# A nanobody against homoserine kinase, edit by edit

The target is a bacterial homoserine kinase, an enzyme of threonine biosynthesis, or possibly one domain of it. The site is mostly helical, with a hydrophobic patch bordered by charged residues.

Target sequence: MLFLGERAGLIDFYFACTDAYAYDLAICLNAWCFEPDGSYNITKGAGMVAAYREHRALSAAEIAALPTLARGAALRFALTRLVDWLNVPPGALVRPKDPAEYIAKLRFHQRIAGPHELGVAA

Starting nanobody (VHH): EVQLVESGGGVVQPGGSLRLSCAASGFTFDLYLESWVRQAPGKGPEWVSWIIEKLGLTFYADSVKGRFTISRDNSKNTLYLQMNSLRPEDTALYYCATDDLRTDRLLSSSQGTLVTVSS

Modelled complex:
Amino acid sequence: MLFLGERAGLIDFYFACTDAYAYDLAICLNAWCFEPDGSYNITKGAGMVAAYREHRALSAAEIAALPTLARGAALRFALTRLVDWLNVPPGALVRPKDPAEYIAKLRFHQRIAGPHELGVAA
Amino acid sequence: EVQLVESGGGVVQPGGSLRLSCAASGFTFDLYLESWVRQAPGKGPEWVSWIIEKLGLTFYADSVKGRFTISRDNSKNTLYLQMNSLRPEDTALYYCATDDLRTDRLLSSSQGTLVTVSS
């Protein structure tokens, strides 16, 4: 929770104001727009955002928030995977997913200057 | 607890069509990735198509683009894969899977239905 102090409070408020859809889009960018080597595929990002916009408008505020939302999503996914590692369940899909994948995605989103590096035009 | 039951497999000649169904139970609207996966004999699993209904997003493997269509009937909570212009290389065990993208967890996968495309 130390990482999530007062800055986490601002992120939670921002999610409530922006609606879950922009956060959900950020989840999908993290899930599908990175190559196996951890690099971001901006063409996939642009394609995904364009497909999203065919069904739902993406406001200037939502576009501006995407890097922050993607960082929050990547952090949450990394933490969820770490907790799963600590509580390994039995079964065929038993291998816990690697938290390092989402730590790398978090670091990418911390380095970019803005949404244009995700493939989004304002 | 999500349960998935698929149907619609069978034997069809090249150029023919099949429609696969995947009926879900225990499923509520949320950010779910619903997908069709196939595994040909002697090969690893291949994602064929997926849909994220909440965001209106659909995706297709290059090998099936233009021939296969994924869709969803929300009133029946059923995922479909319409397979047209079938080829012998489409022969595989087809199954559906649902992932909860908000929690990064596989919710369920089906047992699979065999599709055989042969003359």
């Amino acid at each position: 929770m130390l990482f999530l102090g007062e800055r986490a409070g601002l992120i939670d408020f921002y999610f409530a104001c922006t609606d879950a859809y922009a956060y959900d889009l950020a989840i999908c960018l993290n899930a599908w727009c990175f190559e196996p080597d951890g690099s971001y595929n901006i063409t996939k990002g642009a394609g995904m955002v364009a497909a999203y916009r065919e069904h739902r408008a993406l406001s200037a505020a939502e576009i501006a928030a995407l890097p922050t939302l993607a960082r929050g999503a990547a952090l949450r996914f990394a933490l969820t995977r770490l907790v799963d590692w600590l509580n390994v369940p039995p079964g065929a899909l038993v291998r816990p997913k690697d938290p390092a994948e989402y730590i790398a995605k978090l670091r990418f989103h911390q380095r970019i200057a803005g949404p244009h590096e995700l493939g989004v035009a304002a | 607890e999500v349960q998935l039951v698929e149907s619609g497999g069978g034997v069809v000649q090249p150029g023919g069509s099949l429609r696969l169904s995947c009926a879900a139970s225990g499923f509520t609207f949320d950010l779910y990735l619903e997908s069709w996966v196939r595994q040909a004999p002697g090969k690893g699993p291949e994602w064929v198509s997926w849909i994220i209904e909440k965001l209106g997003l659909t995706f297709y493997a290059d090998s099936v683009k233009g021939r296969f269509t994924i869709s969803r009937d929300n009133s029946k909570n059923t995922l479909y894969l319409q397979m047209n212009s079938l080829r012998p290389e489409d022969t595989a065990l087809y199954y559906c899977a649902t992932d909860d993208l908000r929690t990064d967890r596989l919710l369920s996968s089906s047992q699979g239905t065999l599709v055989t495309v042969s003359s």

Numbering runs sequentially along each chain, with no antibody scheme. The target's hydrophobic patch includes I27, C28, W32, M48 and Y52, and its charged residues include D24, R81, D84 and K97. Every structure and every change in binding here is computed, not measured. Each variant is built from and compared with the parent sequence, meaning the best design so far.

## CDR3 and the tip of CDR2

Q: Statement: R102P+L106I would impair recognition of the target. True?

A: True, recognition is predicted to be impaired. In the parent sequence, binder R102 forms a salt bridge with target D24, while binder L106 has no steady contact. Proline removes the charge and constrains the backbone, which may explain the loss. However, the variant cannot be placed reliably on the target, and the effects of the two edits cannot be separated.

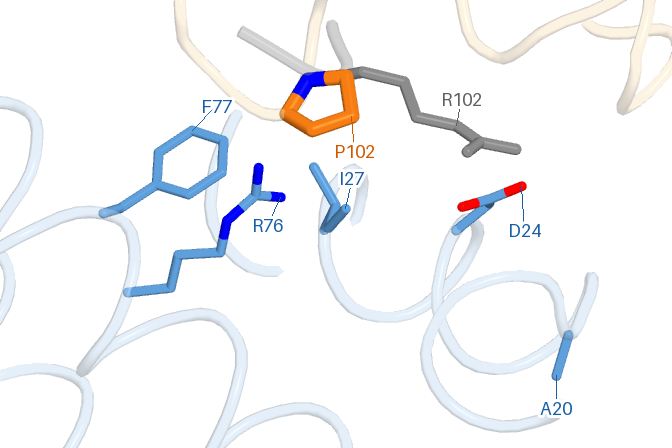
R102P near target A20, D24, I27, R76 and F77, with the old side chain gray, the new one orange and target residues blue. In every panel, a dashed line is a polar contact in that particular model; the text goes by what most predictions agree on, which may be fewer bonds.

Q: Predict the consequence of D104S for target engagement.

A: Probably weaker engagement. Binder D104 rests against target F77, forms salt bridges with target R81 and K97, and has a backbone hydrogen bond to K97. The variant's pose is uncertain, but a neutral serine cannot form salt bridges, so the lost charge is a likely cause.

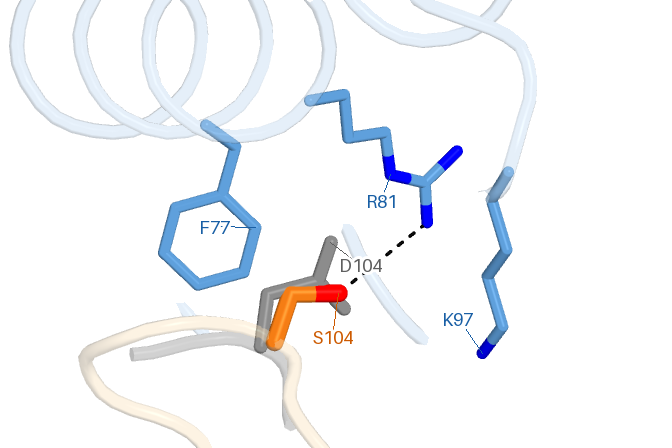
D104S beside target F77, R81 and K97.

Q: After K54G+R102Q, how well does this binder bind?

A: Probably less well than before. Binder K54 and R102 both pair with target D24, and K54 also lies against target Y21. No dependable pose emerges for the variant. Removing both positive charges plausibly leaves the target's aspartate without a counter-charge.

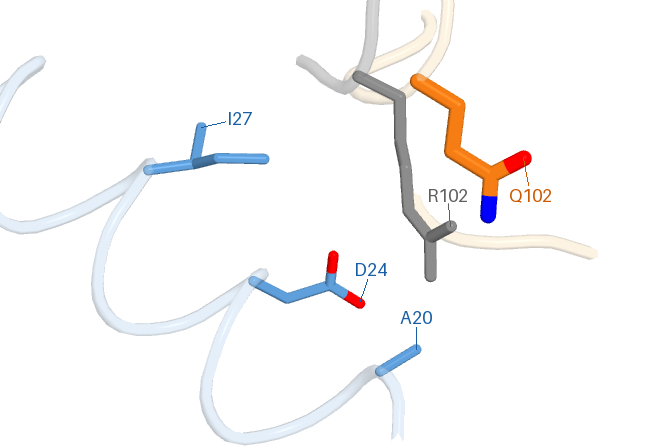
R102Q, laid onto the parent's pose, with target A20, D24 and I27.

Q: Statement: L55H+R105W would impair recognition of the target. True?

A: True, the prediction is poorer recognition. Binder L55 sits against target D24 and Y52, and binder R105 forms a salt bridge with target D84. The edits make the first position more polar and the second aromatic and neutral. Without a trustworthy pose, the contacts cannot show which matters.

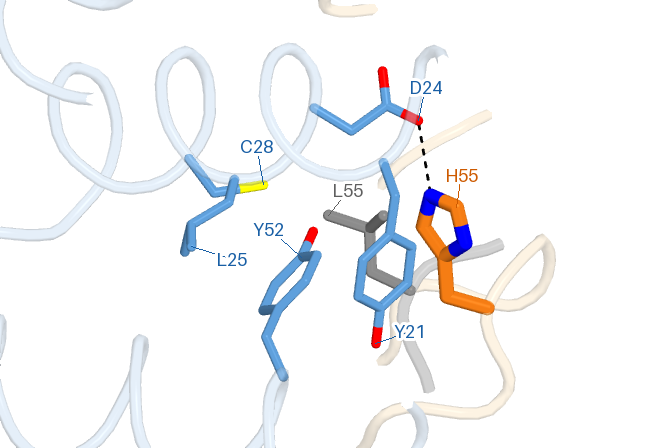
L55H among target Y21, D24, L25, C28 and Y52.

Q: Predict the consequence of L101P for target engagement.

A: Engagement is expected to weaken. Binder L101 only grazes target I27, C28 and F77, so lost contact explains little, and the variant's placement is unresolved. Proline may force CDR3 into a shape that displaces the nearby R102 and D104.

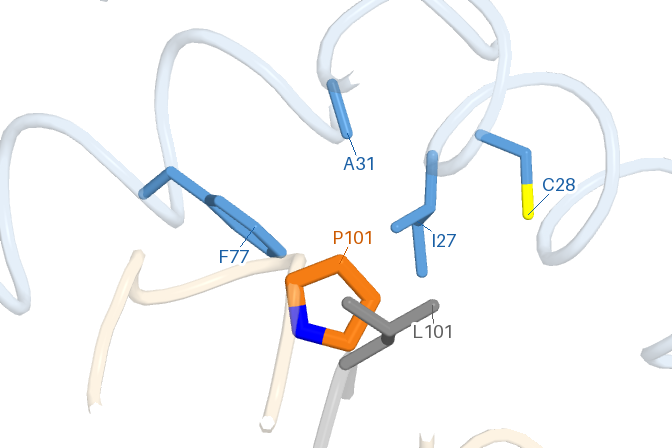
L101P, laid onto the parent's pose, with target I27, C28, A31 and F77.

Q: After L55P, how well does this binder bind?

A: Less well than before, by prediction. This edit isolates the leucine that meets target D24 and Y52. Where the proline would sit is unclear, but its short ring offers less reach and may also distort the CDR2 turn.

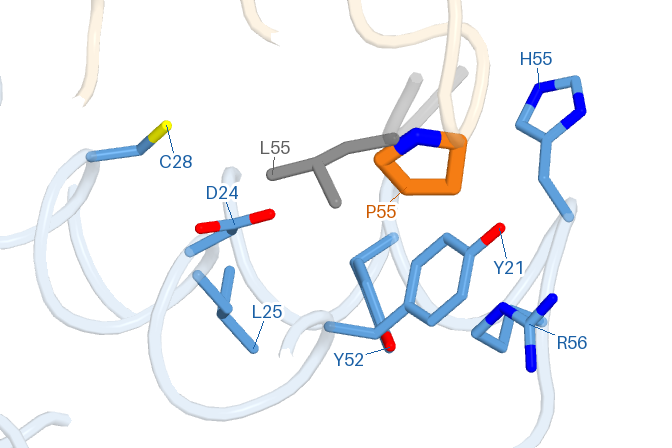
L55P, laid onto the parent's pose, with target Y21, D24, L25, C28, Y52, H55 and R56.

Q: Statement: D104G would impair recognition of the target. True?

A: True, modelled recognition is impaired, and no reliable pose is found. Glycine has no side chain to offer target F77, R81 or K97. Since serine also loses here as a single edit, the basic patch appears to favor a carboxylate. The starting design is still the parent sequence.

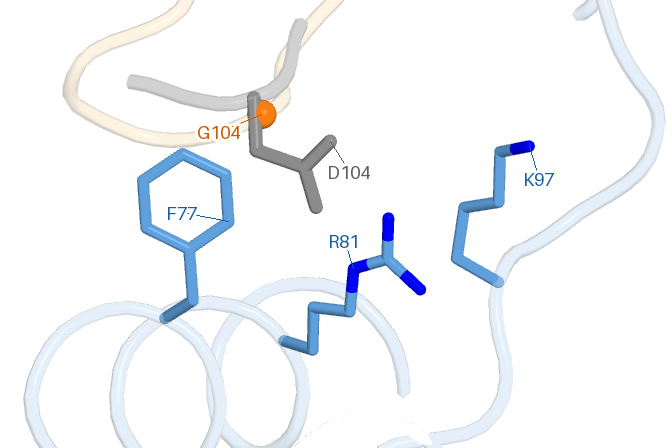
D104G beside target F77, R81 and K97.

Q: Predict the consequence of R105N for target engagement.

A: Much stronger engagement is predicted, and R105N enters the parent sequence. The salt bridge from binder R105 to target D84 disappears, and the asparagine merely brushes target K97. Binder F59 also loses its contact with target M48.

These contacts do not explain the gain. One possibility is that a long, positive side chain is costly near the target's R81 and K97. Whatever the cause, a salt bridge in a model does not show that a residue is worth keeping.

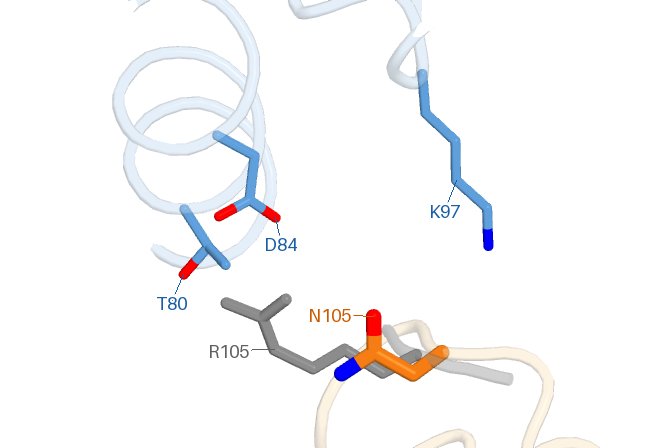
R105N near target T80, D84 and K97.

## CDR2 and the helical face

Q: After W50I+I52V, how well does this binder bind?

A: Far better than before, by prediction, and both edits join N105 in the parent sequence. Binder W50 touches target W32 and M48, whereas I50 keeps only W32. Binder V52 retains the isoleucine's contact with target C28. Elsewhere, binder F59 gains packing against target G47, M48 and A51, while binder R102 loses a backbone hydrogen bond to target R76.

The smaller hydrophobic side chains may let F59 settle onto the helix, though neither edit can be credited alone.

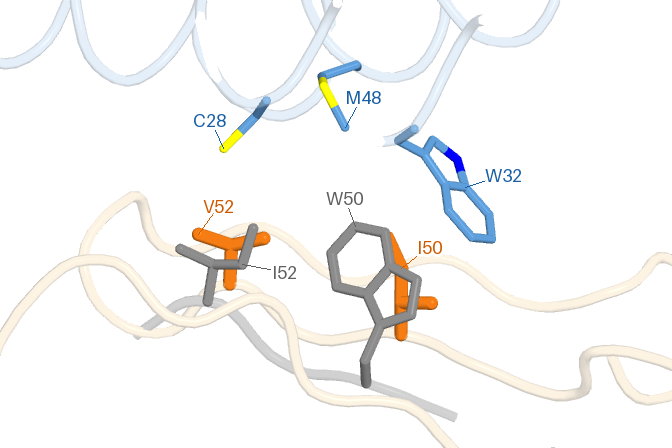
W50I+I52V facing target C28, W32 and M48.

Q: Statement: L55W+L57I would impair recognition of the target. True?

A: True, recognition is expected to suffer. Binder L55 now meets target Y21, D24, L25 and Y52. Tryptophan gives up Y21 for packing and a backbone hydrogen bond with target H55. At binder position 57, isoleucine keeps target A51 and Y52 but loses M48.

The neighbors adjust too: binder G56 loses its bond to target H55, V52 trades target C28 for M48, and F59 trades target A51 for K44. The altered shapes seem to disturb the fit of the whole segment.

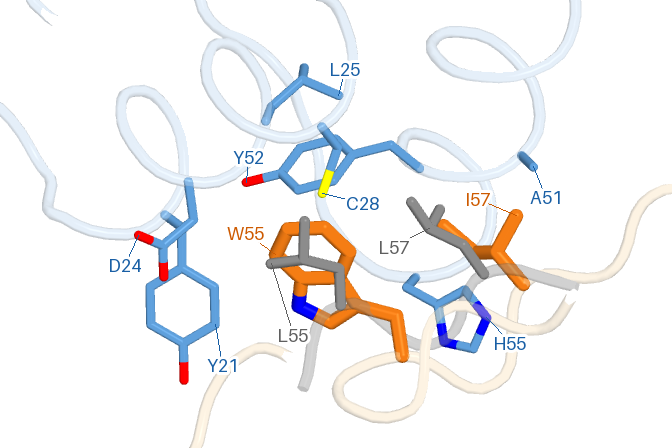
L55W+L57I with target Y21, D24, L25, C28, A51, Y52 and H55.

Q: Predict the consequence of I50K+L55S for target engagement.

A: Far weaker engagement is predicted, with no convincing pose. Lysine puts a charge where binder I50 meets target W32, and serine removes most of the side chain that reaches target Y21, D24, L25 and Y52. Making both hydrophobic positions polar probably sacrifices packing and raises the cost of shedding water.

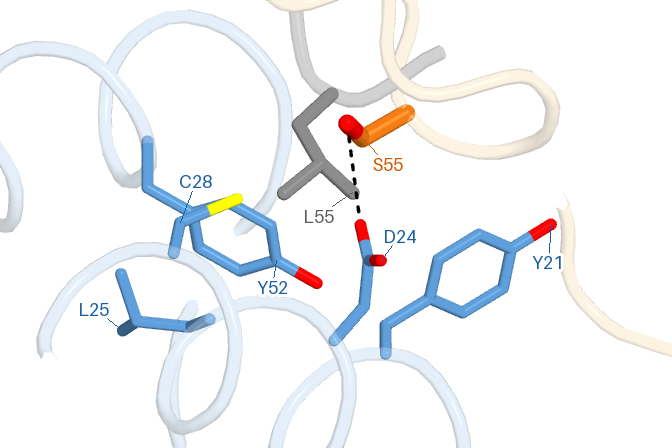
L55S among target Y21, D24, L25, C28 and Y52.

## Binder positions 31 and 59

Q: After L31M, how well does this binder bind?

A: It is expected to bind far less well. Binder L31, in CDR1, nestles against target D24, I27 and C28. Methionine is also hydrophobic, yet the variant has no reliable placement. This spot may need leucine's compact, branched shape more than a longer, flexible chain.

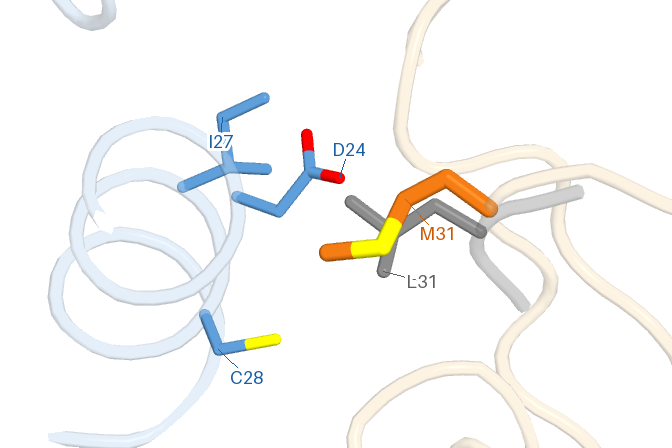
L31M against target D24, I27 and C28.

Q: Statement: L31Y+F59G would impair recognition of the target. True?

A: True, and the predicted loss is large. Binder Y31 keeps target D24 but loses I27 and C28, while G59 gives up the phenylalanine's packing against target G47, M48 and A51. The pose shifts, bringing binder L57 to target C28 and binder L101 to target D24. In exchange, binder K54 loses its salt bridge, G56 its hydrogen bond, and L55 its contact with target L25. Either extra bulk at 31 or the missing ring at 59 could be responsible.

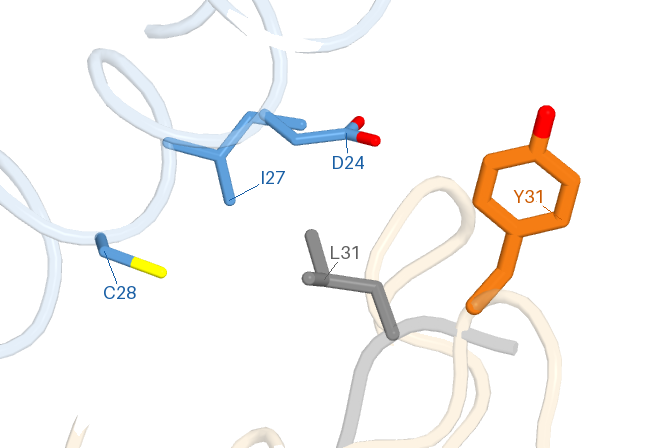
L31Y against target D24, I27 and C28.

## CDR2 and CDR3 together

Q: Predict the consequence of I50F+R102S for target engagement.

A: The computed engagement is much weaker. Binder F50 still touches target W32, but binder L33 no longer does. Binder S102 has a backbone hydrogen bond to target R76 in place of the salt bridge to D24, and binder L101 loses target A31. Crowding by the ring and loss of the charge are both plausible causes.

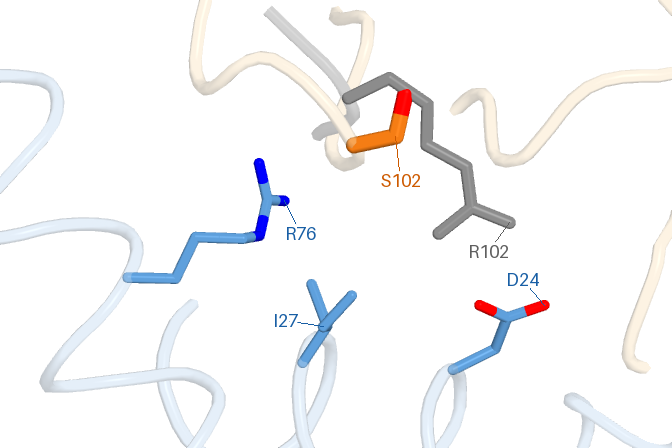
R102S near target D24, I27 and R76.

Q: After I50W+N105R, how well does this binder bind?

A: Much less well than before, in the prediction. Both edits restore starting residues, leaving only I52V. Binder W50 adds target M48 to its W32 contact, R105 regains the salt bridge with target D84, and L57 reaches target C28. However, binder F59 loses target G47 and A51, and binder L55 loses target L25.

Valine at 52 is therefore not enough to hold the predicted gains. The changes also fit the idea that tryptophan at 50 keeps F59 from seating fully.

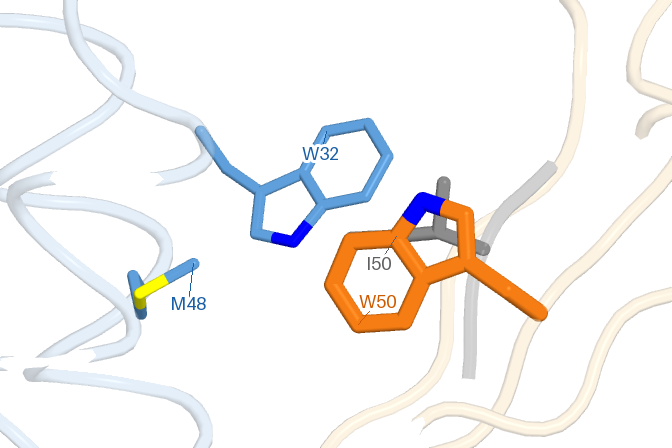
I50W facing target W32 and M48.

Q: Statement: L55Y+R102K would impair recognition of the target. True?

A: True, recognition is predicted to be severely impaired, and the pose becomes uncertain. Tyrosine may be too large for the leucine's place among target Y21, L25 and Y52. Lysine keeps the positive charge but may not meet target D24 as arginine does. The pair leaves open which edit does the damage.

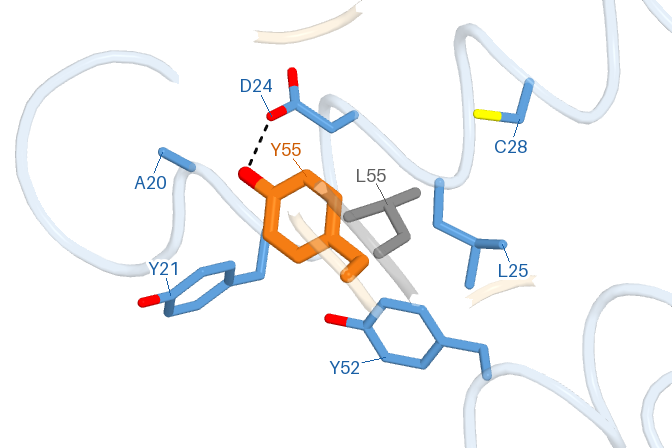
L55Y among target A20, Y21, D24, L25, C28 and Y52.

Q: Predict the consequence of L57Y+R102Y for target engagement.

A: Weaker engagement is expected. Binder Y57 keeps target M48 and A51, loses Y52, and adds G47 and W32, hydrogen bonding to the latter. Binder Y102 replaces the salt bridge to target D24 with a hydrogen bond, touches target I27 and has a backbone hydrogen bond to target R76.

Nearby, binder L55 trades target Y21 for C28, F59 trades target G47 for K44, and G56 loses its bond to target H55. The new contacts apparently do not repay those they displace.

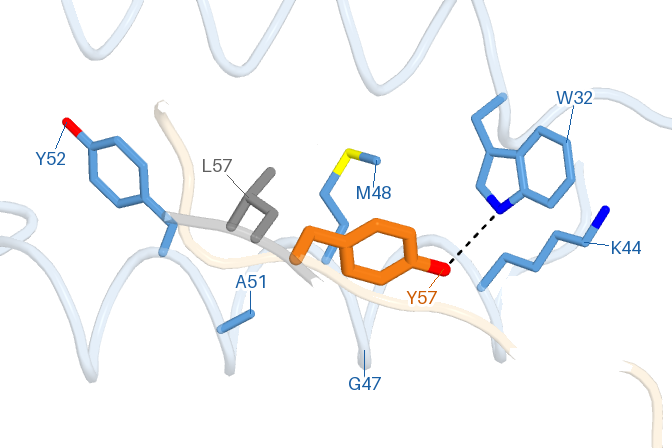
L57Y with target W32, K44, G47, M48, A51 and Y52.

Q: After G56R+R102W, how well does this binder bind?

A: It is predicted to bind less well, so the parent sequence stays. Binder G56 has a backbone hydrogen bond to target H55, and R56 both hydrogen bonds to that histidine and lies against it. Binder W102 leaves target D24 for Y23 and R76, with a backbone hydrogen bond to R76. The lost salt bridge may outweigh the added surface, or the CDR2 turn may need glycine's flexibility.

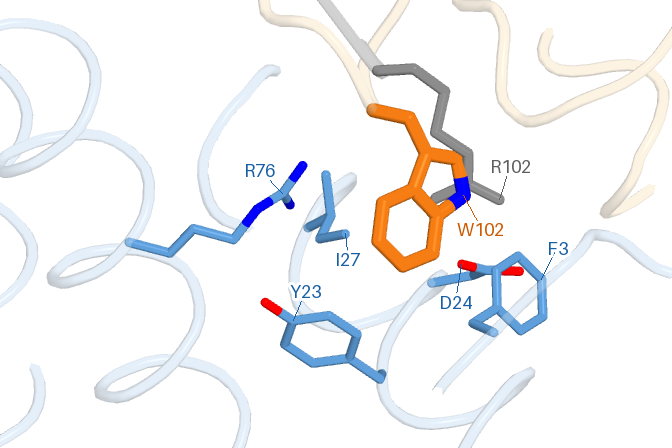
R102W near target F3, Y23, D24, I27 and R76.

## The whole interface

The best design carries W50I+I52V+R105N. It is predicted to bind far better than the starting nanobody, with moderate confidence in its modelled interface.

Final sequence: EVQLVESGGGVVQPGGSLRLSCAASGFTFDLYLESWVRQAPGKGPEWVSIIVEKLGLTFYADSVKGRFTISRDNSKNTLYLQMNSLRPEDTALYYCATDDLRTDNLLSSSQGTLVTVSS

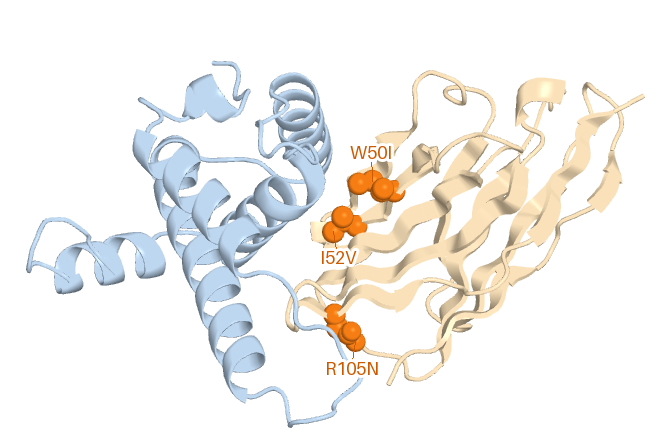
The final complex, with the target pale blue, the binder pale orange and the side chains that differ from the start shown as orange spheres.

On the target's helical face, the predictions favor compact, branched hydrophobic side chains. Binder L31 covers target D24, I27 and C28, and L55 fits among target Y21, D24, L25 and Y52. Binder I50 joins L33 and W47 around target W32, while V52 meets target C28. Binder L57 and the ring of F59 cover the helix around target M48 and A51, G56 bonds to target H55, and L101 lies against target I27, C28 and A31.

At the edges, the predictions favor matching charges: binder K54 and R102 for target D24, and binder D104 for target R81 and K97. Single edits support D104, whereas K54 and R102 are only changed in paired edits. At binder position 105, a small, neutral asparagine is favored over arginine despite the lost salt bridge.

The predictions argue against proline at binder positions 55 and 101, methionine at 31, and removing the acid at 104. With less certainty, because the edits come in pairs, they also disfavor aromatic rings at 31, 50, 55 and 57, polar residues at 50 and 55, and giving up F59 or R102.